Designing a minibinder against a polyketide cyclase

A loop tryptophan, with a proline directly after it, is the most distinctive residue of this site on a polyketide cyclase from Pseudonocardiaceae. The site also takes in neighboring loops and a helical stretch rich in leucine and arginine. The binder has 73 residues arranged in four helices.

Target sequence: MAEVEAIVHVPADRVWAVLSDGWLYSGWVVGATHIREVDSGWPGVGSKIHHSVGSWPLTIEDTTEVTEVEPGRVLQLLARAWPAGDAVVRVELTALGPDRTRVVMKEQARSGPGKLVPQPLRDLLLVRRNRESLARLTALATGREG

Starting binder: SEYEELFKYQKENIDEFLNFAEFVIALALIEGKEEEVKELADKLLKVLENPSDEDFEELHRAAYDYYKRWKNR

Co-folded model of the target and the binder:
């Protein structure tokens, strides 16, 4: 399991607005591409995003499903791990002030061939990937562009 | 030319490429290719720690070549 965090200088509701908009998913999750469909109940438990996973030359079509939600605070997903298998991804928000939010992102591979990779290397890759996803989420929540 | 376009795209999207490289290592592990696993893992570690353009290119070529051989077997 990998855990990363960041302090984002926006209200927690701004971060939640990004998480609760399923059409933004590919903008912050590393490896998710081409959103084709978002269930109308997103981010309700059981709701799904239908999307591409991976990158050329290997992409697949799959879904990501909400497994737990606490509105404004917690979103947990069963995300398809490219190219096969899945992972549990959890994002937790803590309001630290009117313009400061702690965002914690946790990920644990649940299934797939990636579990065969020796754990020290797998952990390095997970931490790097989650840091990048968190940076992308931060950028979306702040509305800033580079 | 397809390889060159892929390389440019993946260099600009290194985190997505790292997922691909991890998959290729998993394939090599499944196939019992111990020397290839070691070479891929070593190249991957170089990119993760302090990548030069050469380090990225070496990993990319090795991962892509392994994947192509696997896909075409």
């Amino acid at each position: 399991m990998a855990e990363v965090e960041a302090i984002v200088h926006v209200p927690a509701d701004r971060v939640w607005a990004v998480l609760s908009d399923g059409w933004l998913y590919s903008g912050w999750v590393v490896g998710a591409t081409h959103i084709r469909e978002v269930d109308s109940g997103w981010p309700g438990v059981g709701s799904k995003i239908h999307h591409s996973v991976g990158s050329w030359p290997l992409t697949i079509e799959d879904t990501t499903e909400v497994t737990e939600v606490e509105p404004g605070r917690v979103l947990q997903l069963l995300a398809r791990a490219w190219p096969a298998g899945d992972a549990v991804v959890r994002v937790e928000l803590t309001a630290l002030g009117p313009d400061r939010t702690r965002v914690v992102m946790k990920e644990q591979a649940r299934s797939g061939p990636g579990k065969l990779v020796p754990q020290p290397l797998r952990d390095l890759l997970l931490v790097r990937r989650n840091r990048e996803s968190l940076a992308r989420l931060t950028a979306l929540a702040t509305g800033r562009e580079g | 030319s397809e390889y060159e376009e892929l390389f440019k795209y993946q260099k600009e999207n290194i985190d997505e490429f790292l997922n691909f490289a991890e998959f290729v290592i998993a394939l090599a592990l499944i196939e019992g290719k111990e020397e290839e696993v070691k070479e891929l893992a070593d190249k991957l570690l170089k990119v993760l720690e302090n990548p030069s353009d050469e380090d990225f290119e070496e990993l990319h070529r090795a991962a892509y070549d392994y994947y192509k051989r696997w896909k075409n077997r």

Every structure and outcome here comes from computer prediction, and none from laboratory measurement. Each variant is made from the current lead, the best design so far, and is compared with it. Edited residues always belong to the binder.

Variant 1. Changing glutamate 16 to aspartate makes computed binding go down. In the starting design, Glu16 on helix 2 rests against target Val30 and forms a salt bridge with Arg136. Aspartate keeps the charge but is one methylene shorter, so reach may matter, although the variant's placement is too uncertain to show this.

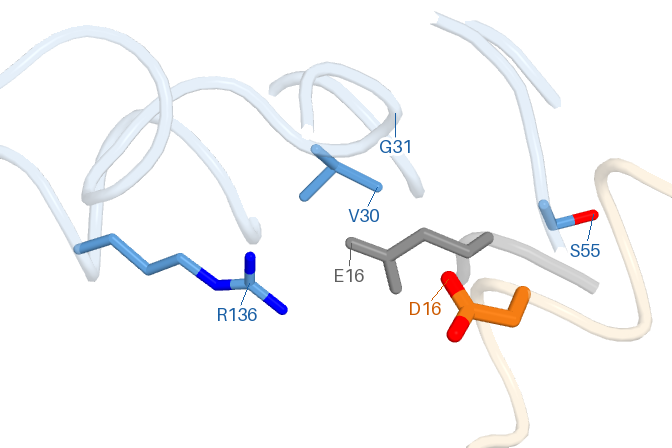
Glutamate 16 (gray) to aspartate (orange), with target Val30, Ser55 and Arg136 in blue. Each close-up shows one of several predicted models, with close polar atoms joined by dashes; the discussion ignores those that don't recur across predictions.

Variant 2. The edit is glutamate 16 to serine, and the predicted effect is negative. No reliable complex emerges. Serine is short and neutral, so both replacements are consistent with a need for a carboxylate that can reach target Arg136. Glu16 stays.

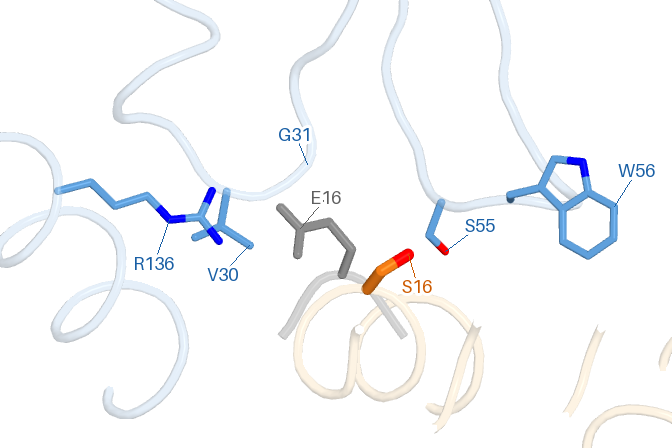
Glutamate 16 to serine, near target Val30, Trp56 and Arg136.

Variant 3. With aspartate 15 to lysine, computed binding goes down sharply. Asp15, on helix 2, touches target Val30 and Glu132 and pairs with Arg128. Reversing its charge could relieve repulsion from Glu132, but would also set a cation beside the arginine. That cost probably dominates, though the new geometry is unresolved.

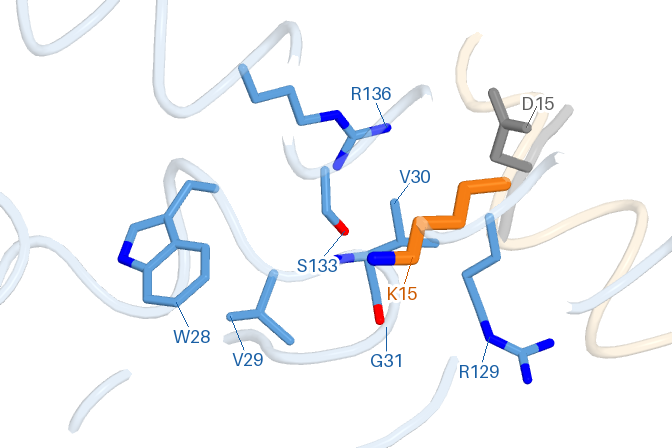
Aspartate 15 to lysine, overlaid on the earlier pose, with target Val30, Arg129 and Arg136.

Variant 4. Tyrosine 9 to glutamine and leucine 45 to methionine together leave computed binding about level. Position 9, on helix 1, makes no persistent target contact with either side chain. On helix 3, Met45 keeps the contact with target Leu121 and adds Leu124, which binder Leu48 now also meets. The added packing brings no net gain, and neither edit is kept.

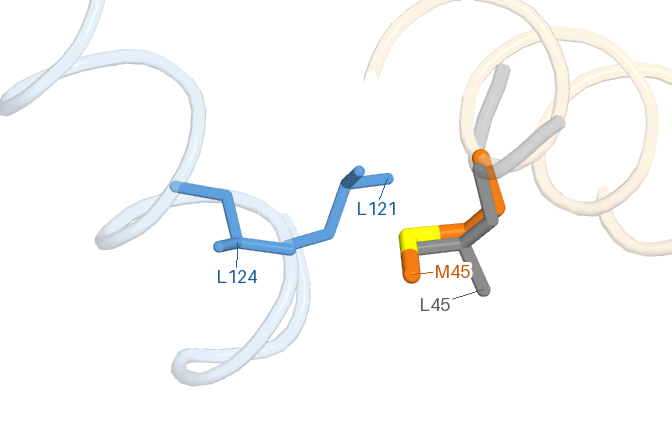
Leucine 45 to methionine, beside target Leu121 and Leu124.

Variant 5. Combining isoleucine 30 to arginine with leucine 44 to phenylalanine is computed to be unfavorable. Ile30 on helix 2 lies against target Leu116, and Leu44 on helix 3 against target Leu121 and Leu125. Either a charge or a bulky ring might disturb this nonpolar packing, but the edits are not separated and the binder cannot be placed with confidence.

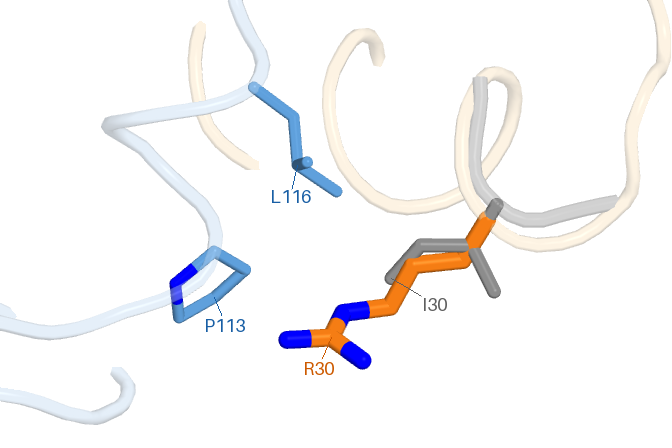
Isoleucine 30 to arginine, superimposed on the earlier pose, with target Pro113 and Leu116.

Variant 6. For glutamate 16 to tryptophan plus leucine 48 to phenylalanine, the predicted effect is strongly negative. The first edit removes the acid that pairs with target Arg136, and the second enlarges a helix 3 residue touching target Leu125. Lost charge pairing and crowding are both plausible, with no dependable structure to decide between them.

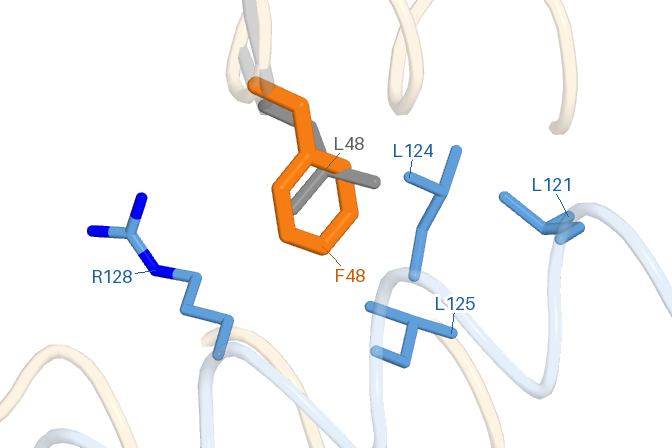
Leucine 48 to phenylalanine, overlaid on the earlier pose, with target Leu124, Leu125 and Arg128.

Variant 7. Leucine 6 to tryptophan is computed to be roughly neutral. Both side chains extend from helix 1 to target Trp56 and Pro57. The larger ring finds no new partner, while binder Phe20 loses touch with target Pro57. The current lead retains its leucine.

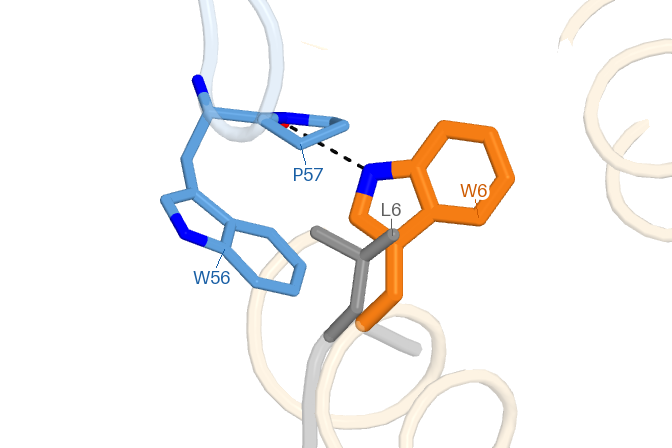
Leucine 6 to tryptophan, beside target Trp56 and Pro57.

Variant 8. On changing glutamate 22 to serine, computed binding goes down. Glu22, on helix 2, lies along target Leu125 and makes a salt bridge with Arg129. Serine presumably lacks the length for the first role and the charge for the second, though its own contacts remain uncertain.

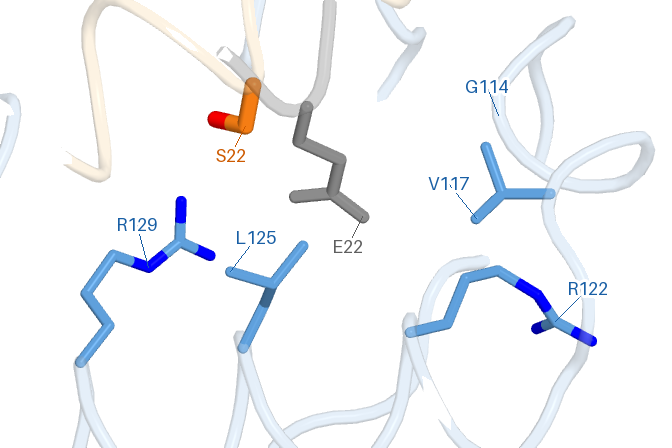
Glutamate 22 to serine, with target Arg122, Leu125 and Arg129.

Variant 9. Leucine 29 to phenylalanine has a negative predicted effect. Leu29, late in helix 2, meets target Leu116 and Val117. A flat ring may fit these branched side chains less well, but the prediction gives no trustworthy arrangement to inspect. The starting design is still the current lead.

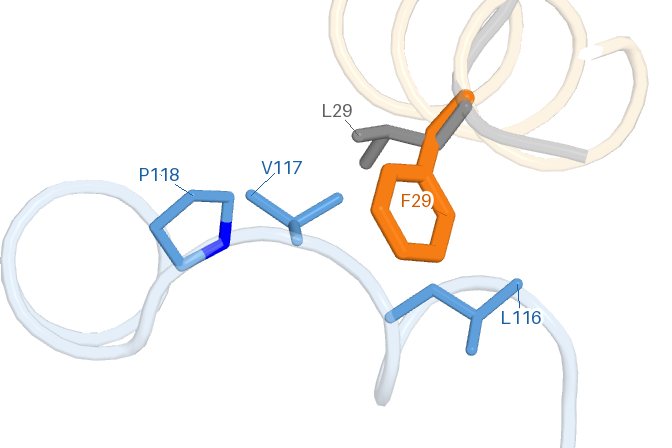
Leucine 29 to phenylalanine, superimposed on the earlier pose, with target Leu116, Val117 and Pro118.

Variant 10. Changing asparagine 19 to isoleucine makes computed binding go up. Asn19, on helix 2, touches target Trp82 and hydrogen bonds to Arg129. Ile19 gives up that bond and the Trp82 contact, but stays against Arg129 and gains target Val30, Gly31, Gly54 and Ser55. Glycines leave the backbone accessible, and a branched hydrocarbon probably covers it well. Elsewhere, binder Phe23 trades target Trp82 for Gly54, Ala81 and Ala84, binder Glu16 leaves target Val30, and binder Gln10 loses its hydrogen bond to the target Trp56 backbone. This variant becomes the current lead.

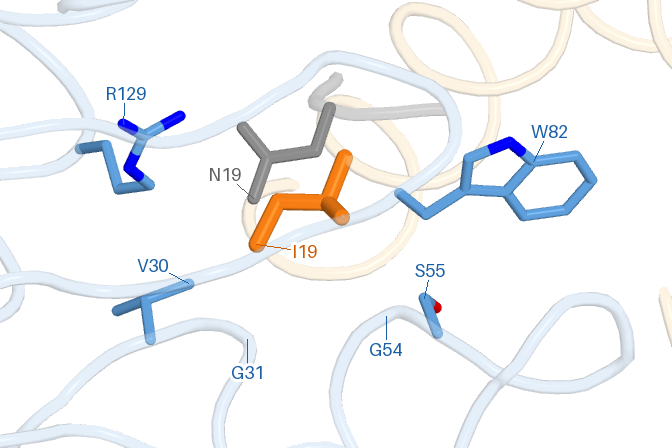
Asparagine 19 to isoleucine, among target Val30, Gly31, Gly54, Ser55, Trp82 and Arg129.

Variant 11. Phenylalanine 23 to glutamine is computed to be favorable. One helical turn beyond Ile19, Phe23 contacts target Val53, Gly54, Leu58, Ala81, Pro83 and Ala84. Gln23 retains Gly54, Leu58 and Pro83, and hydrogen bonds to the target backbone at Ser55, Leu58 and Trp82. Binder Leu27 also gains target Leu58. An amide both donates and accepts hydrogen bonds, so it likely satisfies loop groups that a phenyl ring can only cover. The edit is carried forward.

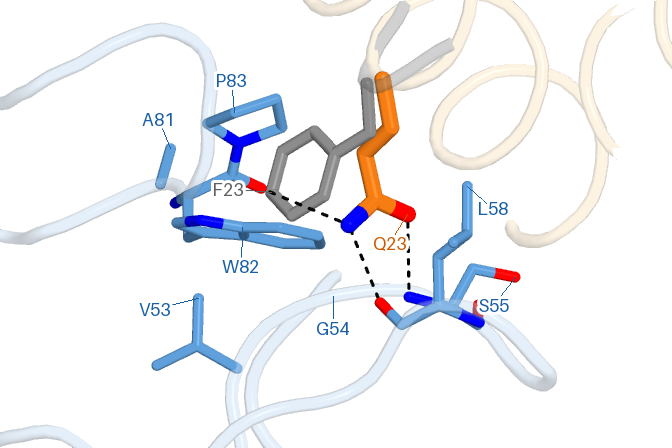
Phenylalanine 23 to glutamine, with target Gly54, Ser55, Leu58, Trp82 and Pro83.

Variant 12. For leucine 6 to methionine, the predicted effect is positive. The target partners remain Trp56 and Pro57, so the contacts alone do not explain the gain. A flexible thioether may settle against these rings better than either leucine or tryptophan. Met6 joins the current lead.

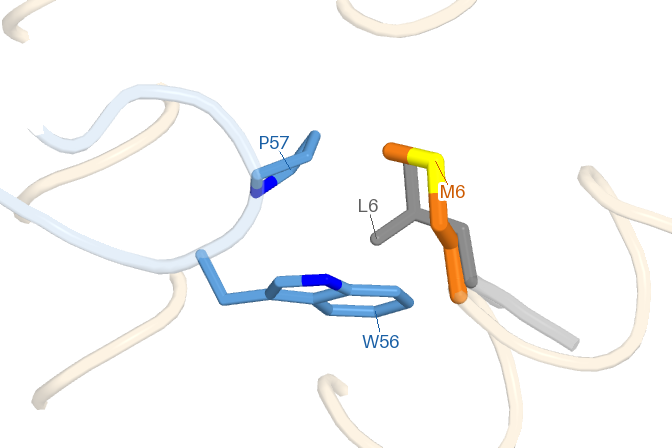
Leucine 6 to methionine, beside target Trp56 and Pro57.

Variant 13. With glutamine 23 to valine, computed binding goes down. Valine still touches target Leu58 and Pro83 but loses Gly54 and the backbone hydrogen bonds, and binder Leu27 parts from target Trp82. Both a large and a small hydrophobe trail glutamine, which suggests that hydrogen bonding is what this position rewards.

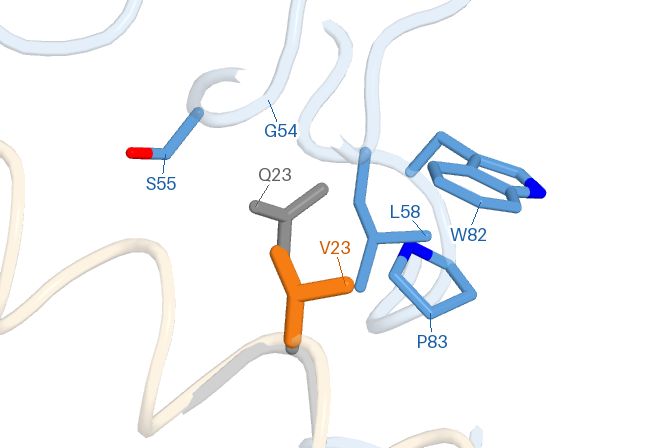
Glutamine 23 to valine, with target Gly54, Ser55, Leu58, Trp82 and Pro83.

Variant 14. Isoleucine 19 to tyrosine is computed to be unfavorable. Tyr19 keeps target Val30, Gly54, Ser55 and Arg129 and also touches Gly31, while binder Tyr67 gains a hydrogen bond to the target Pro57 backbone. However, binder Gln23 loses its bond to target Trp82, and binder Tyr9 loses the contact with target Trp56 that it makes in the current lead. The ring may be accommodated at the expense of other residues.

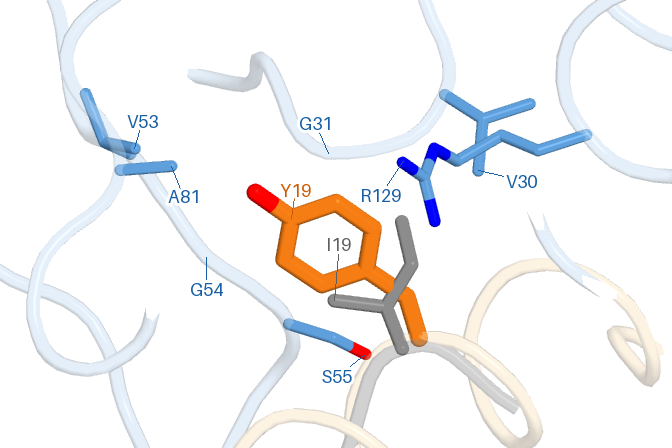
Isoleucine 19 to tyrosine, among target Val30, Gly31, Gly54, Ser55 and Arg129.

Variant 15. Glutamate 16 to histidine, made with isoleucine 19 to valine, has a negative predicted effect. Position 16 keeps a backbone hydrogen bond with target Ser55 and now leans on that residue, but its salt bridge to Arg136 disappears. The shorter Val19 holds target Gly54 and Ser55 while losing Val30 and Arg129. Either loss could be responsible, and both edits are dropped.

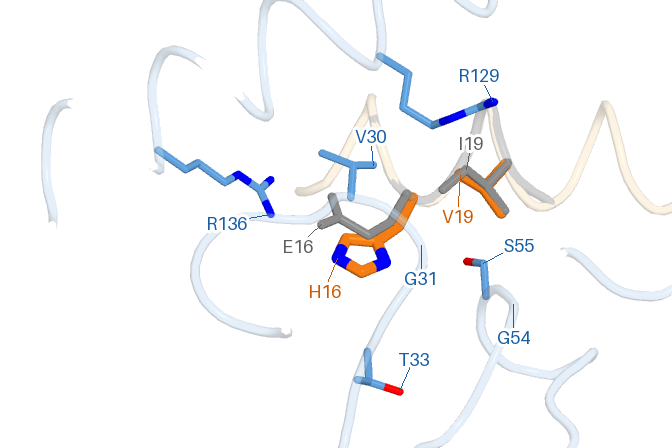
Glutamate 16 to histidine and isoleucine 19 to valine, with target Val30, Ser55, Arg129 and Arg136.

Variant 16. When phenylalanine 20 to tyrosine accompanies glutamate 22 to aspartate, computed binding goes up. On helix 2, Tyr20 covers target Pro57 and Leu58 as Phe20 does. Asp22 preserves the contact with target Leu125 and the salt bridge to Arg129, and adds a bridge to Arg122. Binder Ile19 picks up target Gly31, and binder Leu48 gains target Leu124 and Arg128. The added charge pairing is a plausible cause, but neither edit is tested alone. Both are kept.

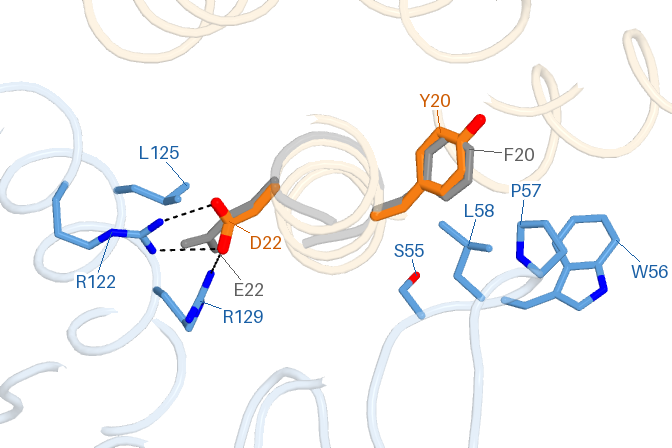
Phenylalanine 20 to tyrosine and glutamate 22 to aspartate, with target Pro57, Leu58, Arg122 and Arg129.

Variant 16 is the best design overall. It carries Met6, Ile19, Tyr20, Asp22 and Gln23, its interface is predicted with confidence, and its computed binding is far above that of the start.

Final binder: SEYEEMFKYQKENIDEFLIYADQVIALALIEGKEEEVKELADKLLKVLENPSDEDFEELHRAAYDYYKRWKNR

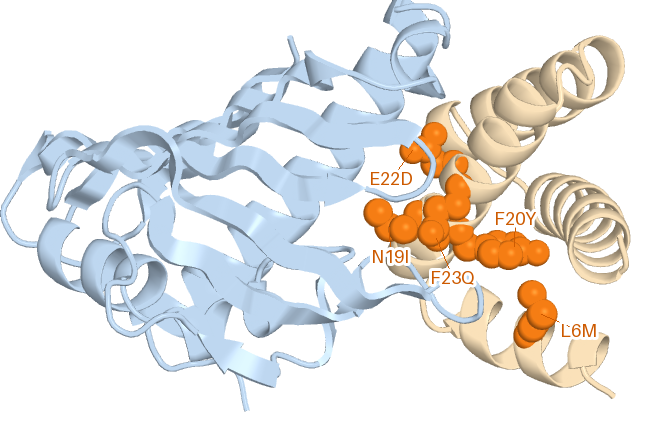
The final complex, with the target pale blue, the binder pale orange and the side chains that differ from the start as orange spheres.

Against this target, the predictions favor an interface carried by binder helix 2, with acids facing the target's arginines: Asp15 toward Arg128, Glu16 toward Arg136, and Asp22 toward Arg122 and Arg129. On the same helix, they favor isoleucine at 19 to cover the target's glycine-containing loops, and glutamine at 23 to hydrogen bond with loop backbone. Around this center, binder Met6 suits target Trp56 and Pro57, and aromatic residues at binder positions 20, 67 and 70 lie against target Leu58 and its neighbors. Aliphatic residues at binder positions 29, 44, 45 and 48 meet the target's leucines.

The predictions disfavor reversing the charge at 15, shortening the acid at 16, removing the acid at 16 or 22, placing an aromatic ring at 19 or 29, and using a hydrophobe at 23. Arginine at 30, phenylalanine at 44 or 48, and valine at 19 are also suspect, although each appears only alongside another edit.